Side-chain requirements for a minibinder against an ABC transporter ATPase

A surface that mixes exposed hydrocarbon with charged groups poses a double problem for a binder, which must cover the nonpolar side chains without depriving nearby charges of both water and partners. The site studied here was of this kind, with leucines, isoleucines and phenylalanines lying among several arginines. It belonged to the ATPase component of a bacterial ABC-type branched-chain amino acid transport system.

The target sequence was: MSENGENPGNGTPEGPDEAKQRRAEEALRDDPLIGEAIMTASGITKRFGGLVAVNAVDFTIPERAIVSLIGPNGAGKTTFFNMVSGLLGPTEGSFVFRGEDVTKKKAHERARMGIGRTFQNIRLFGTMSVVDNVLTGMHTRLRGRILGAILGLPGTRREEREALDRAEELLAFVGIRARQTFAKNLSYGDQRRLEIARALAGEPKLLLLDEPTAGMNPQETARLTQLIGRLRDEMNISILLIEHEMKVVMSISDRVTVLDHGEKISEGLPAEVREDPKVIEAYLGTAKTG

The starting design, a minibinder of 79 residues, was: DEDDEFEEEEEIEIEIELMRMLLVKAISKILRNVKLSPKKAAKIKKKVEKIYDAVDDGDITMEEFQKKLEELEEEAKKD

Co-folded model of the target and the binder:
Amino acid sequence: MSENGENPGNGTPEGPDEAKQRRAEEALRDDPLIGEAIMTASGITKRFGGLVAVNAVDFTIPERAIVSLIGPNGAGKTTFFNMVSGLLGPTEGSFVFRGEDVTKKKAHERARMGIGRTFQNIRLFGTMSVVDNVLTGMHTRLRGRILGAILGLPGTRREEREALDRAEELLAFVGIRARQTFAKNLSYGDQRRLEIARALAGEPKLLLLDEPTAGMNPQETARLTQLIGRLRDEMNISILLIEHEMKVVMSISDRVTVLDHGEKISEGLPAEVREDPKVIEAYLGTAKTG
Amino acid sequence: DEDDEFEEEEEIEIEIELMRMLLVKAISKILRNVKLSPKKAAKIKKKVEKIYDAVDDGDITMEEFQKKLEELEEEAKKD
Repeated sequence: MSENGENPGNGTPEGPDEAKQRRAEEALRDDPLIGEAIMTASGITKRFGGLVAVNAVDFTIPERAIVSLIGPNGAGKTTFFNMVSGLLGPTEGSFVFRGEDVTKKKAHERARMGIGRTFQNIRLFGTMSVVDNVLTGMHTRLRGRILGAILGLPGTRREEREALDRAEELLAFVGIRARQTFAKNLSYGDQRRLEIARALAGEPKLLLLDEPTAGMNPQETARLTQLIGRLRDEMNISILLIEHEMKVVMSISDRVTVLDHGEKISEGLPAEVREDPKVIEAYLGTAKTG
Repeated sequence: DEDDEFEEEEEIEIEIELMRMLLVKAISKILRNVKLSPKKAAKIKKKVEKIYDAVDDGDITMEEFQKKLEELEEEAKKD
């Protein structure tokens, strides 16, 4: 006899509310990623005056997974993404990152905890070299390097060499060979890769990518998509991205979450989401069907 | 204009990253141009720690930061 004793009325048919609860509990247990979430958002709501831009969204980023956030324009994607990064605080709800409540942590605090970010618009120090841009992202090492240099401590030269070696590794990883040019002189695609390398220099556990393939031709898109897959596979990084190119989303995502009018309307594997009638209707309802 | 709150927080984060790099450059300049005695180095270290902490916590404006960099450079040049 189970210690729980929840079945004192053995043989009683399950009611509709109890069946719904059981199915929800079974789905939770069957999701292989629930027990390994790097970030969980619960009931996340954001209001701007009378506008509810995001409404009670539950959201999970599994460890070592690429999660894409999609939806029609105005669906709340950017607002939600900015709340994950800490650039924007939620009106209600909570975020847990690696077991810690980060709801009230600001973006720079979350960066120290392991949430790295790129922006939709490239954010490089254009008059600094490619290598120097990567080095600015090494915030986990920067304080010690400065203080050690001031004191002339042993190992300061070794630490500087290690930082440069790491920067070179990151540049090679993202496919950039031009180390000494100014960042503004790189092609658009290479500037995008450099921005990723700078974010990686902070040693993130969760990397936030805002429309990373925007403005790229198909060849550049394919190369960047492969790089993002390598981040997950070779660097053991979890990734949340916004993308609107469905081909990219279908090729790269482990899971997809769809927002519409500030609410989550679908979530699952890319193929399941693509065929979801709610998703199809949301895109048709905002486009040209009439 | 979704948000004065959003724009303000983003500007703070960008300024923090910029201030960190300006601090690195200022310290590099000092160390190229001035040989610090151990006593002076300890004093400079304490000042740099306070500046870094203020920057890292978002507790300093760019104007205040630049003033502190000037003071740091002047302190390093004193005999």

All structures were predicted, and every verdict on binding was computed from them rather than measured. Two binder helices formed the starting interface. The first ran from an acidic tip near target F48 and T79, past the loop holding target L87 and L88, to a nonpolar helical stretch spanning target I146 to L151. The second returned along that stretch and brought acidic side chains to target R143 and R112. Each variant was made from, and compared with, the best design so far, here called the working design.

The first variant was L31F+D57L. On the first helix, binder L31 had rested against target A149 and I150, while D57 on the second had only grazed target H108 and R112. The pair was disfavored by the calculation, and the variant could not be placed reliably on the target. The phenyl ring may have fitted poorly in the leucine's space, or a leucine may have suited the basic surroundings less well than aspartate, but the two effects could not be separated.

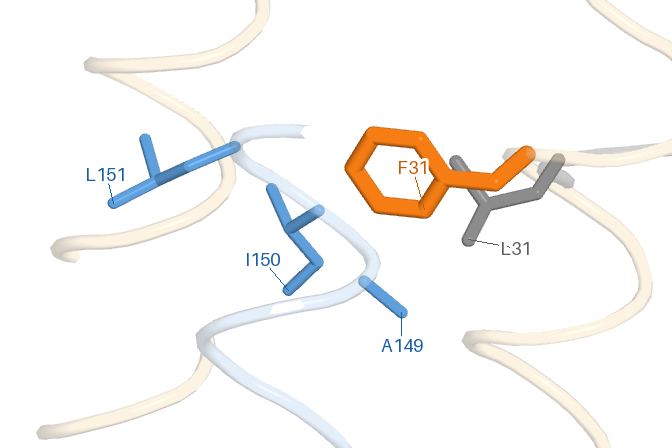
L31F is overlaid on the earlier pose beside target A149, I150 and L151, with the old side chain in gray, the new one in orange and target residues in blue. These views use one predicted model apiece and draw its polar contacts as dashes; the description keeps to bonds found in a majority of the models.

I27Y replaced a first-helix isoleucine that lay against target I146 and I150. The modelled interface deteriorated, leaving no dependable set of contacts to inspect. Tyrosine is longer than isoleucine and ends in a hydroxyl, so it was plausibly both too bulky and too polar for this aliphatic patch.

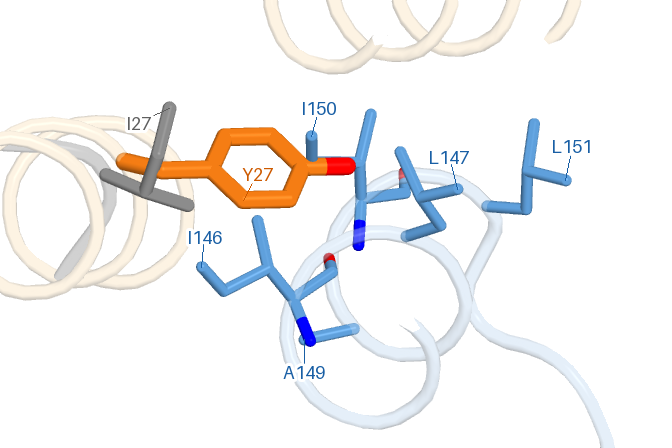
I27Y is superimposed on the earlier pose near target I146, L147 and I150.

E9T shortened and neutralized a first-helix glutamate that touched target L87 and K106. The calculation rated it about level with the working design, and it was not retained. Threonine kept the contact with target L87 but no longer reached K106, which suggested that an acid near this lysine contributed little.

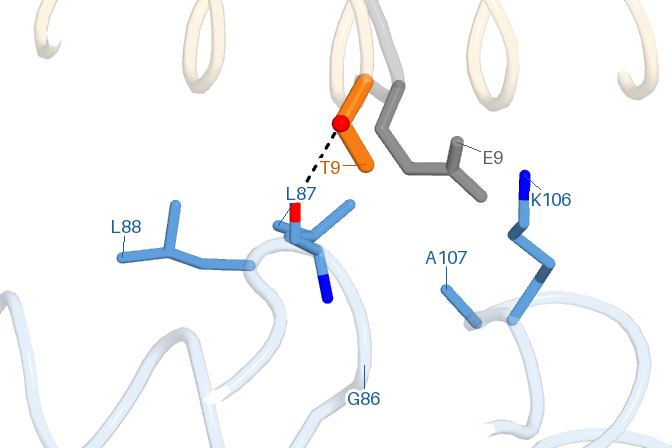
E9T is shown with target L87, L88, K106 and A107.

Near the binder's amino terminus, D3H altered a residue with no consistent target contact. Predicted stability was essentially unchanged, and the aspartate stayed. Histidine likewise found no partner, as would be expected at a position outside the interface. Elsewhere, binder E13 lost its contact with target A107 at no evident cost.

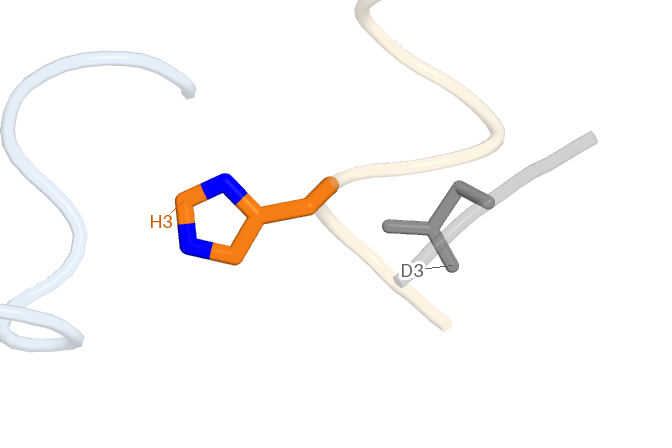
D3H is shown with the old binder overlaid on the new pose and no target residue close enough to draw.

R20K exchanged one basic residue for another midway along the first helix. The arginine had lain against target H139 and L142, close to the like charge of target R112. The substitution was predicted to destabilize the complex, and no trustworthy binding arrangement emerged. Because lysine preserves the positive charge, the loss probably reflected shape: arginine reaches farther, and its flat guanidinium group offers a packing surface that an amine lacks.

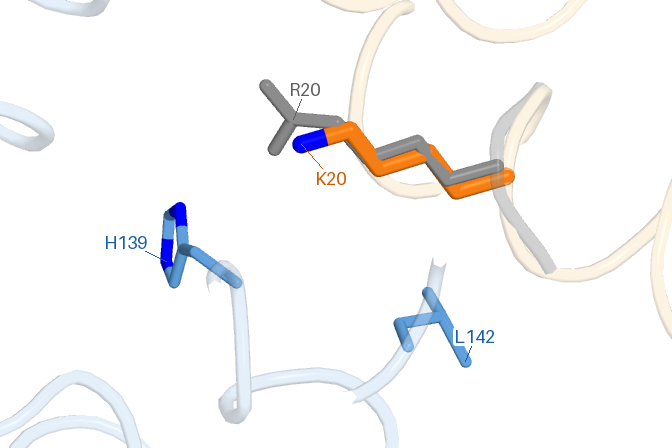
R20K appears beside target H139 and L142.

E5L+E9D changed two glutamates a turn apart on the first helix. Binder E5 had brushed target G89, and E9 had contacted target L87 and K106. The result was neither favored nor disfavored, so the working design stood. Leucine found no lasting contact, and the shorter aspartate only skimmed target L87. A salt bridge appeared between binder E10 and target R117 while that between binder E17 and target R198 disappeared, changes that may have offset each other.

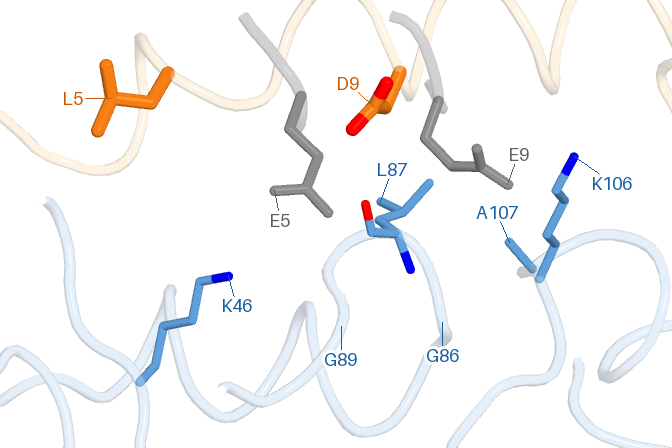
E5L+E9D is drawn with target residues including L87, G89 and K106.

D56E added one methylene to a second-helix aspartate that made backbone hydrogen bonds with target H108 and R112 and a salt bridge with the same arginine. The calculation disfavored the longer acid and gave no firm placement for the binder. With charge conserved, the likely explanation was geometric, since a displaced carboxylate might not pair with the arginine while the backbone contacts remained intact.

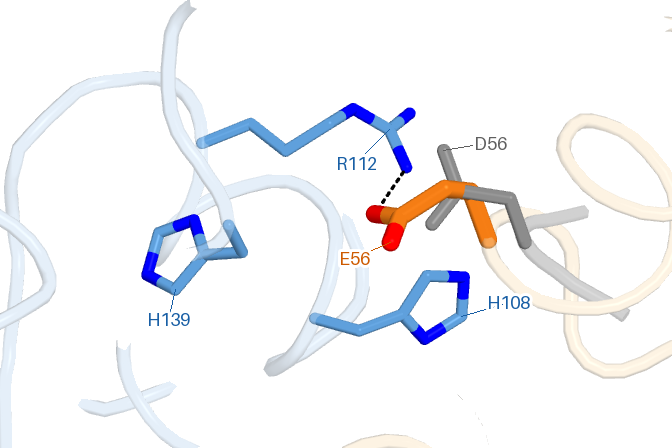
D56E is shown among target H108, R112 and H139.

A41G+E49A trimmed two side chains on the second helix, where A41 had met target I150 and L151 and E49 had met target L147. The modelled interface deteriorated, and the binder's position became uncertain. Both substitutions removed atoms that had covered nonpolar target surface, and glycine also tends to loosen a helix, so either could have been responsible.

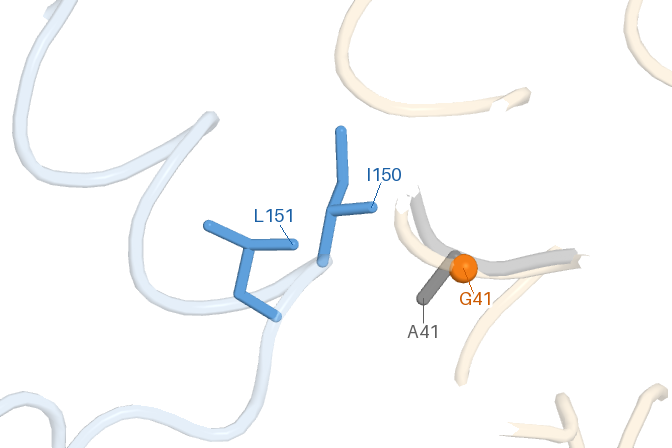
A41G is laid onto the earlier pose next to target I150 and L151.

E10Q+Y52G involved both helices. Binder E10 had made only glancing contact with target L87 and F119, whereas Y52 had spread across target L142, R143 and I146. This combination was predicted to destabilize the complex and yielded no credible bound structure. Loss of the large ring, with flexible glycine in its place, seemed the likelier cause, although neutralizing E10 could also have mattered.

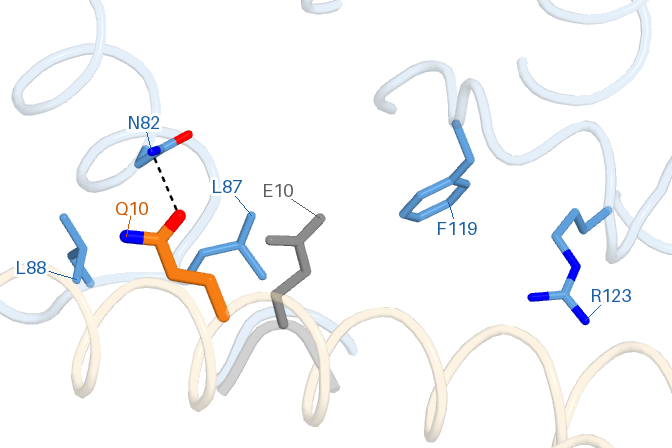
E10Q is displayed with target residues including L87, F119 and R123.

K45A reduced to a methyl group a second-helix lysine that leaned on target L151. The modelled interface improved, and this variant became the working design. Alanine still touched target L151, and binder E49 gained packing against target R143. A small side chain was apparently sufficient here, and removing a flexible, positively charged one may have eased the approach to a nonpolar patch bordered by arginine.

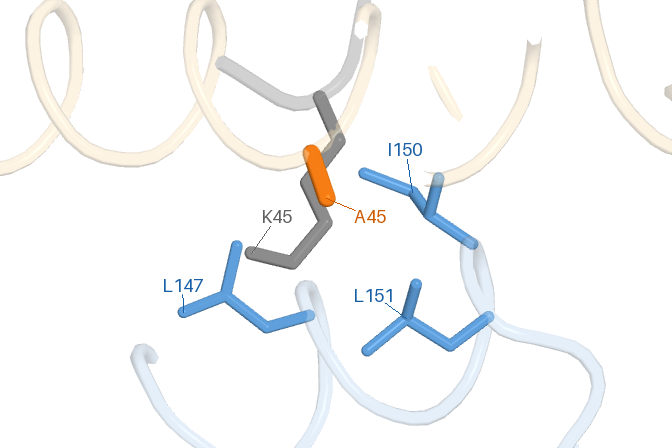
K45A is shown against target L147, I150 and L151.

A45F+V48M enlarged the new alanine, which touched target L151, together with a binder valine seated on target L147 and I150. The calculation strongly disfavored the pair and could not settle on how it bound. Crowding was a reasonable inference, because two bulkier residues on one helical face could hold the helix away from the target. Neither substitution was tested alone.

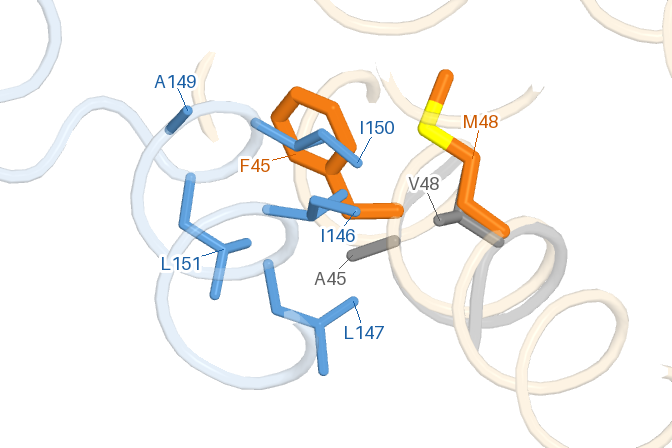
A45F+V48M is overlaid on the earlier pose near target L147, I150 and L151.

Y52F removed only the hydroxyl from the binder tyrosine that covered target L142, R143 and I146. The prediction hardly moved, and tyrosine was kept. Phenylalanine preserved those contacts, implying that the ring did most of the work. Elsewhere, binder E49 and D56 lost their salt bridges to target R143 and R112, respectively. In possible compensation, binder E13 gained hydrogen bonding to target H108 and binder E5 met target L88.

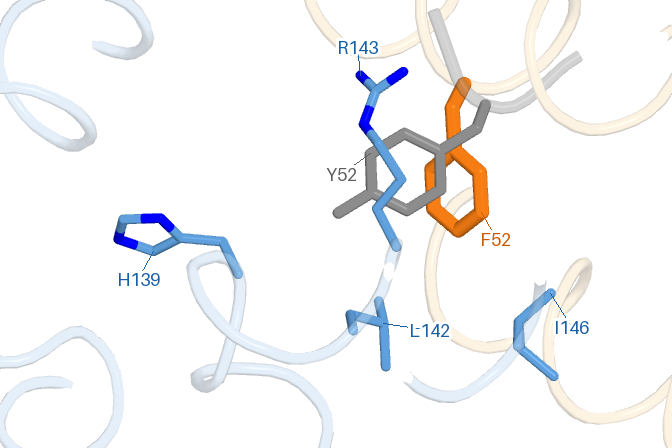
Y52F is drawn with target H139, L142, R143 and I146.

E2R+E13A removed two acids from the first helix. Binder E2 had packed against target F48, and E13 had lightly touched target L87, A107 and F119. The variant was disfavored by the calculation. The binder shifted, with R2 now on target L51 and A13 on target L87. Although new contacts formed, including binder L22 with target F125, binder R20 and Y52 both left target L142. The charge reversal may have displaced the helix tip, but its effect was not isolated.

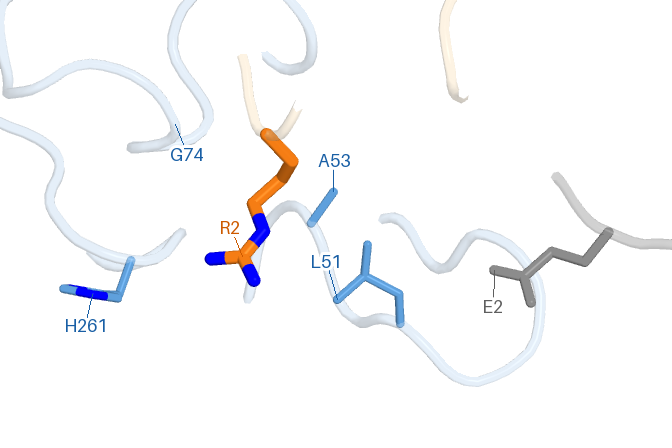
E2R is shown near target L51, A53, G74 and H261, with the old binder laid onto the new pose.

I16L+D56T altered binder residues facing the same target helix. I16 had contacted target H108, and D56 had held target R112 through packing, a backbone hydrogen bond and a salt bridge. The modelled interface deteriorated. In a shifted arrangement, L16 had no persistent partner, T56 engaged target H108 instead of R112, and binder A41 lost target L151. The missing salt bridge and the altered branching at position 16 were both plausible causes.

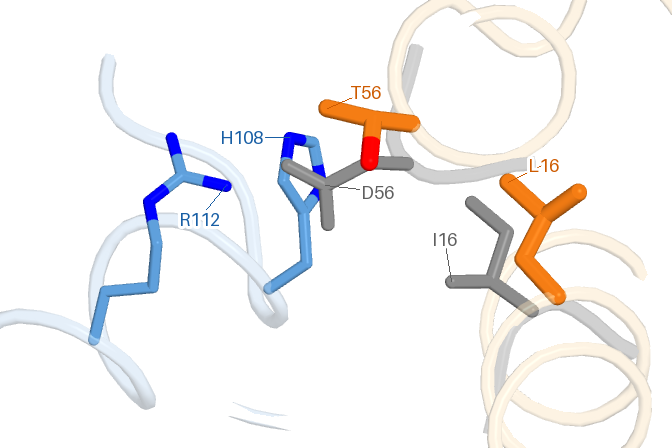
I16L+D56T appears beside target H108 and R112, with the old binder superimposed on the new pose.

F6Y+E17Q made two conservative substitutions in the first helix. Binder F6 had sat against target N82, L87 and L88, and E17 had formed a salt bridge with target R198. Together they were predicted to stabilize the complex, and both joined K45A in the working design. Tyrosine kept the packing and added a hydrogen bond to target N82, while glutamine held target R198 through a hydrogen bond. Binder M21 also gained target D132, and binder I27 lost target I146. The added bond or the lower cost of partly burying a neutral amide could have explained the gain.

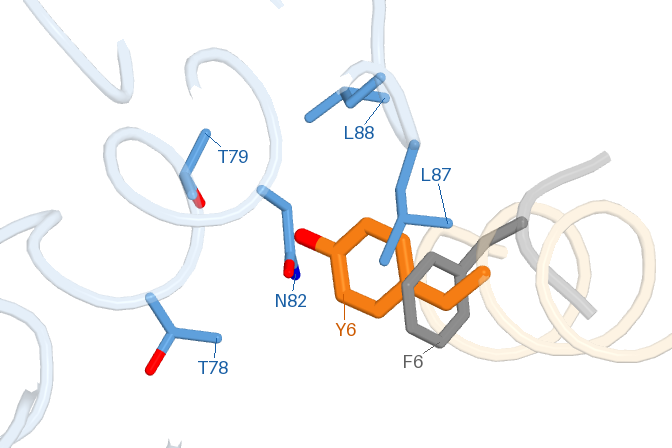
F6Y is shown with target T78, T79, N82, L87 and L88.

Y6V then put a small branched residue in place of the tyrosine that hydrogen-bonded to target N82 and packed against it and target L87 and L88. The calculation favored valine, which was carried forward. It still touched target N82 and L87 but gave up the hydrogen bond and target L88, so the contacts did not explain the improvement. A smaller side chain may have let the helix sit more comfortably; in any case, neither ring nor hydroxyl was required.

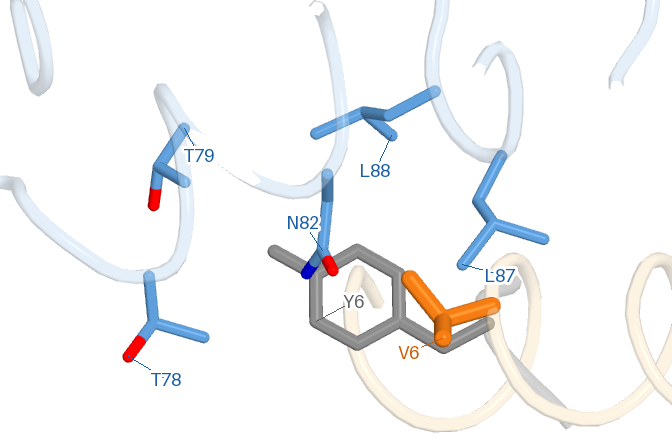
Y6V is shown with target T78, T79, N82, L87 and L88.

The best design overall was therefore Y6V on that background, or F6V+E17Q+K45A relative to the start. The calculation favored it over the starting design by a large margin and predicted its interface with confidence.

Its sequence was: DEDDEVEEEEEIEIEIQLMRMLLVKAISKILRNVKLSPKKAAKIAKKVEKIYDAVDDGDITMEEFQKKLEELEEEAKKD

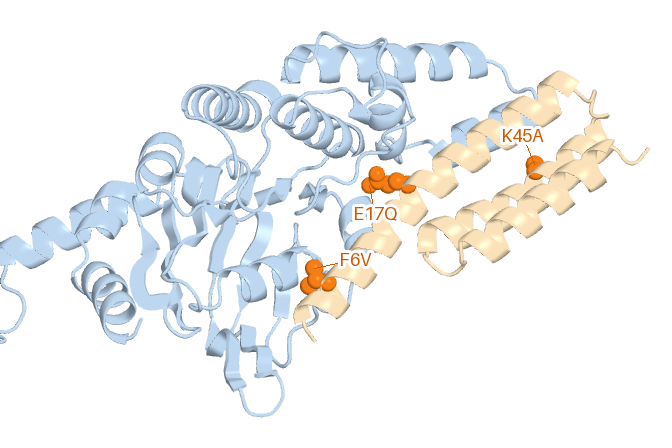
The whole final complex is shown with the target in pale blue, the binder in pale orange and the side chains of F6V+E17Q+K45A as orange spheres.

Taken together, the predictions favored a close nonpolar fit against target I146 to L151, supplied by binder L23, V24, I27, L31, A41, I44, A45 and V48. Alanine was preferred to lysine at position 45, and either tyrosine or phenylalanine served at 52. Around this patch they favored arginine over lysine at binder position 20 and aspartate at 56 facing target R112, with binder E49 and D53 pairing with target R143. Along the first helix, binder I14, L18 and M21 covered target F119, F125 and M128, and I16 met target H108. Valine was favored at binder position 6, and glutamine suited 17, though it was never tested alone. Binder positions 3, 5 and 9 tolerated the substitutions tried.

The changes to avoid, by the same predictions, were added bulk at binder positions 27, 31, 45 and 48, glycine at 41 or 52, and charge reversal at 2, with the caution that all but position 27 were implicated only through paired substitutions. At positions 20 and 56, keeping the charge was not enough, and the modelled interface appeared to depend on the length and shape of the side chain that carried it.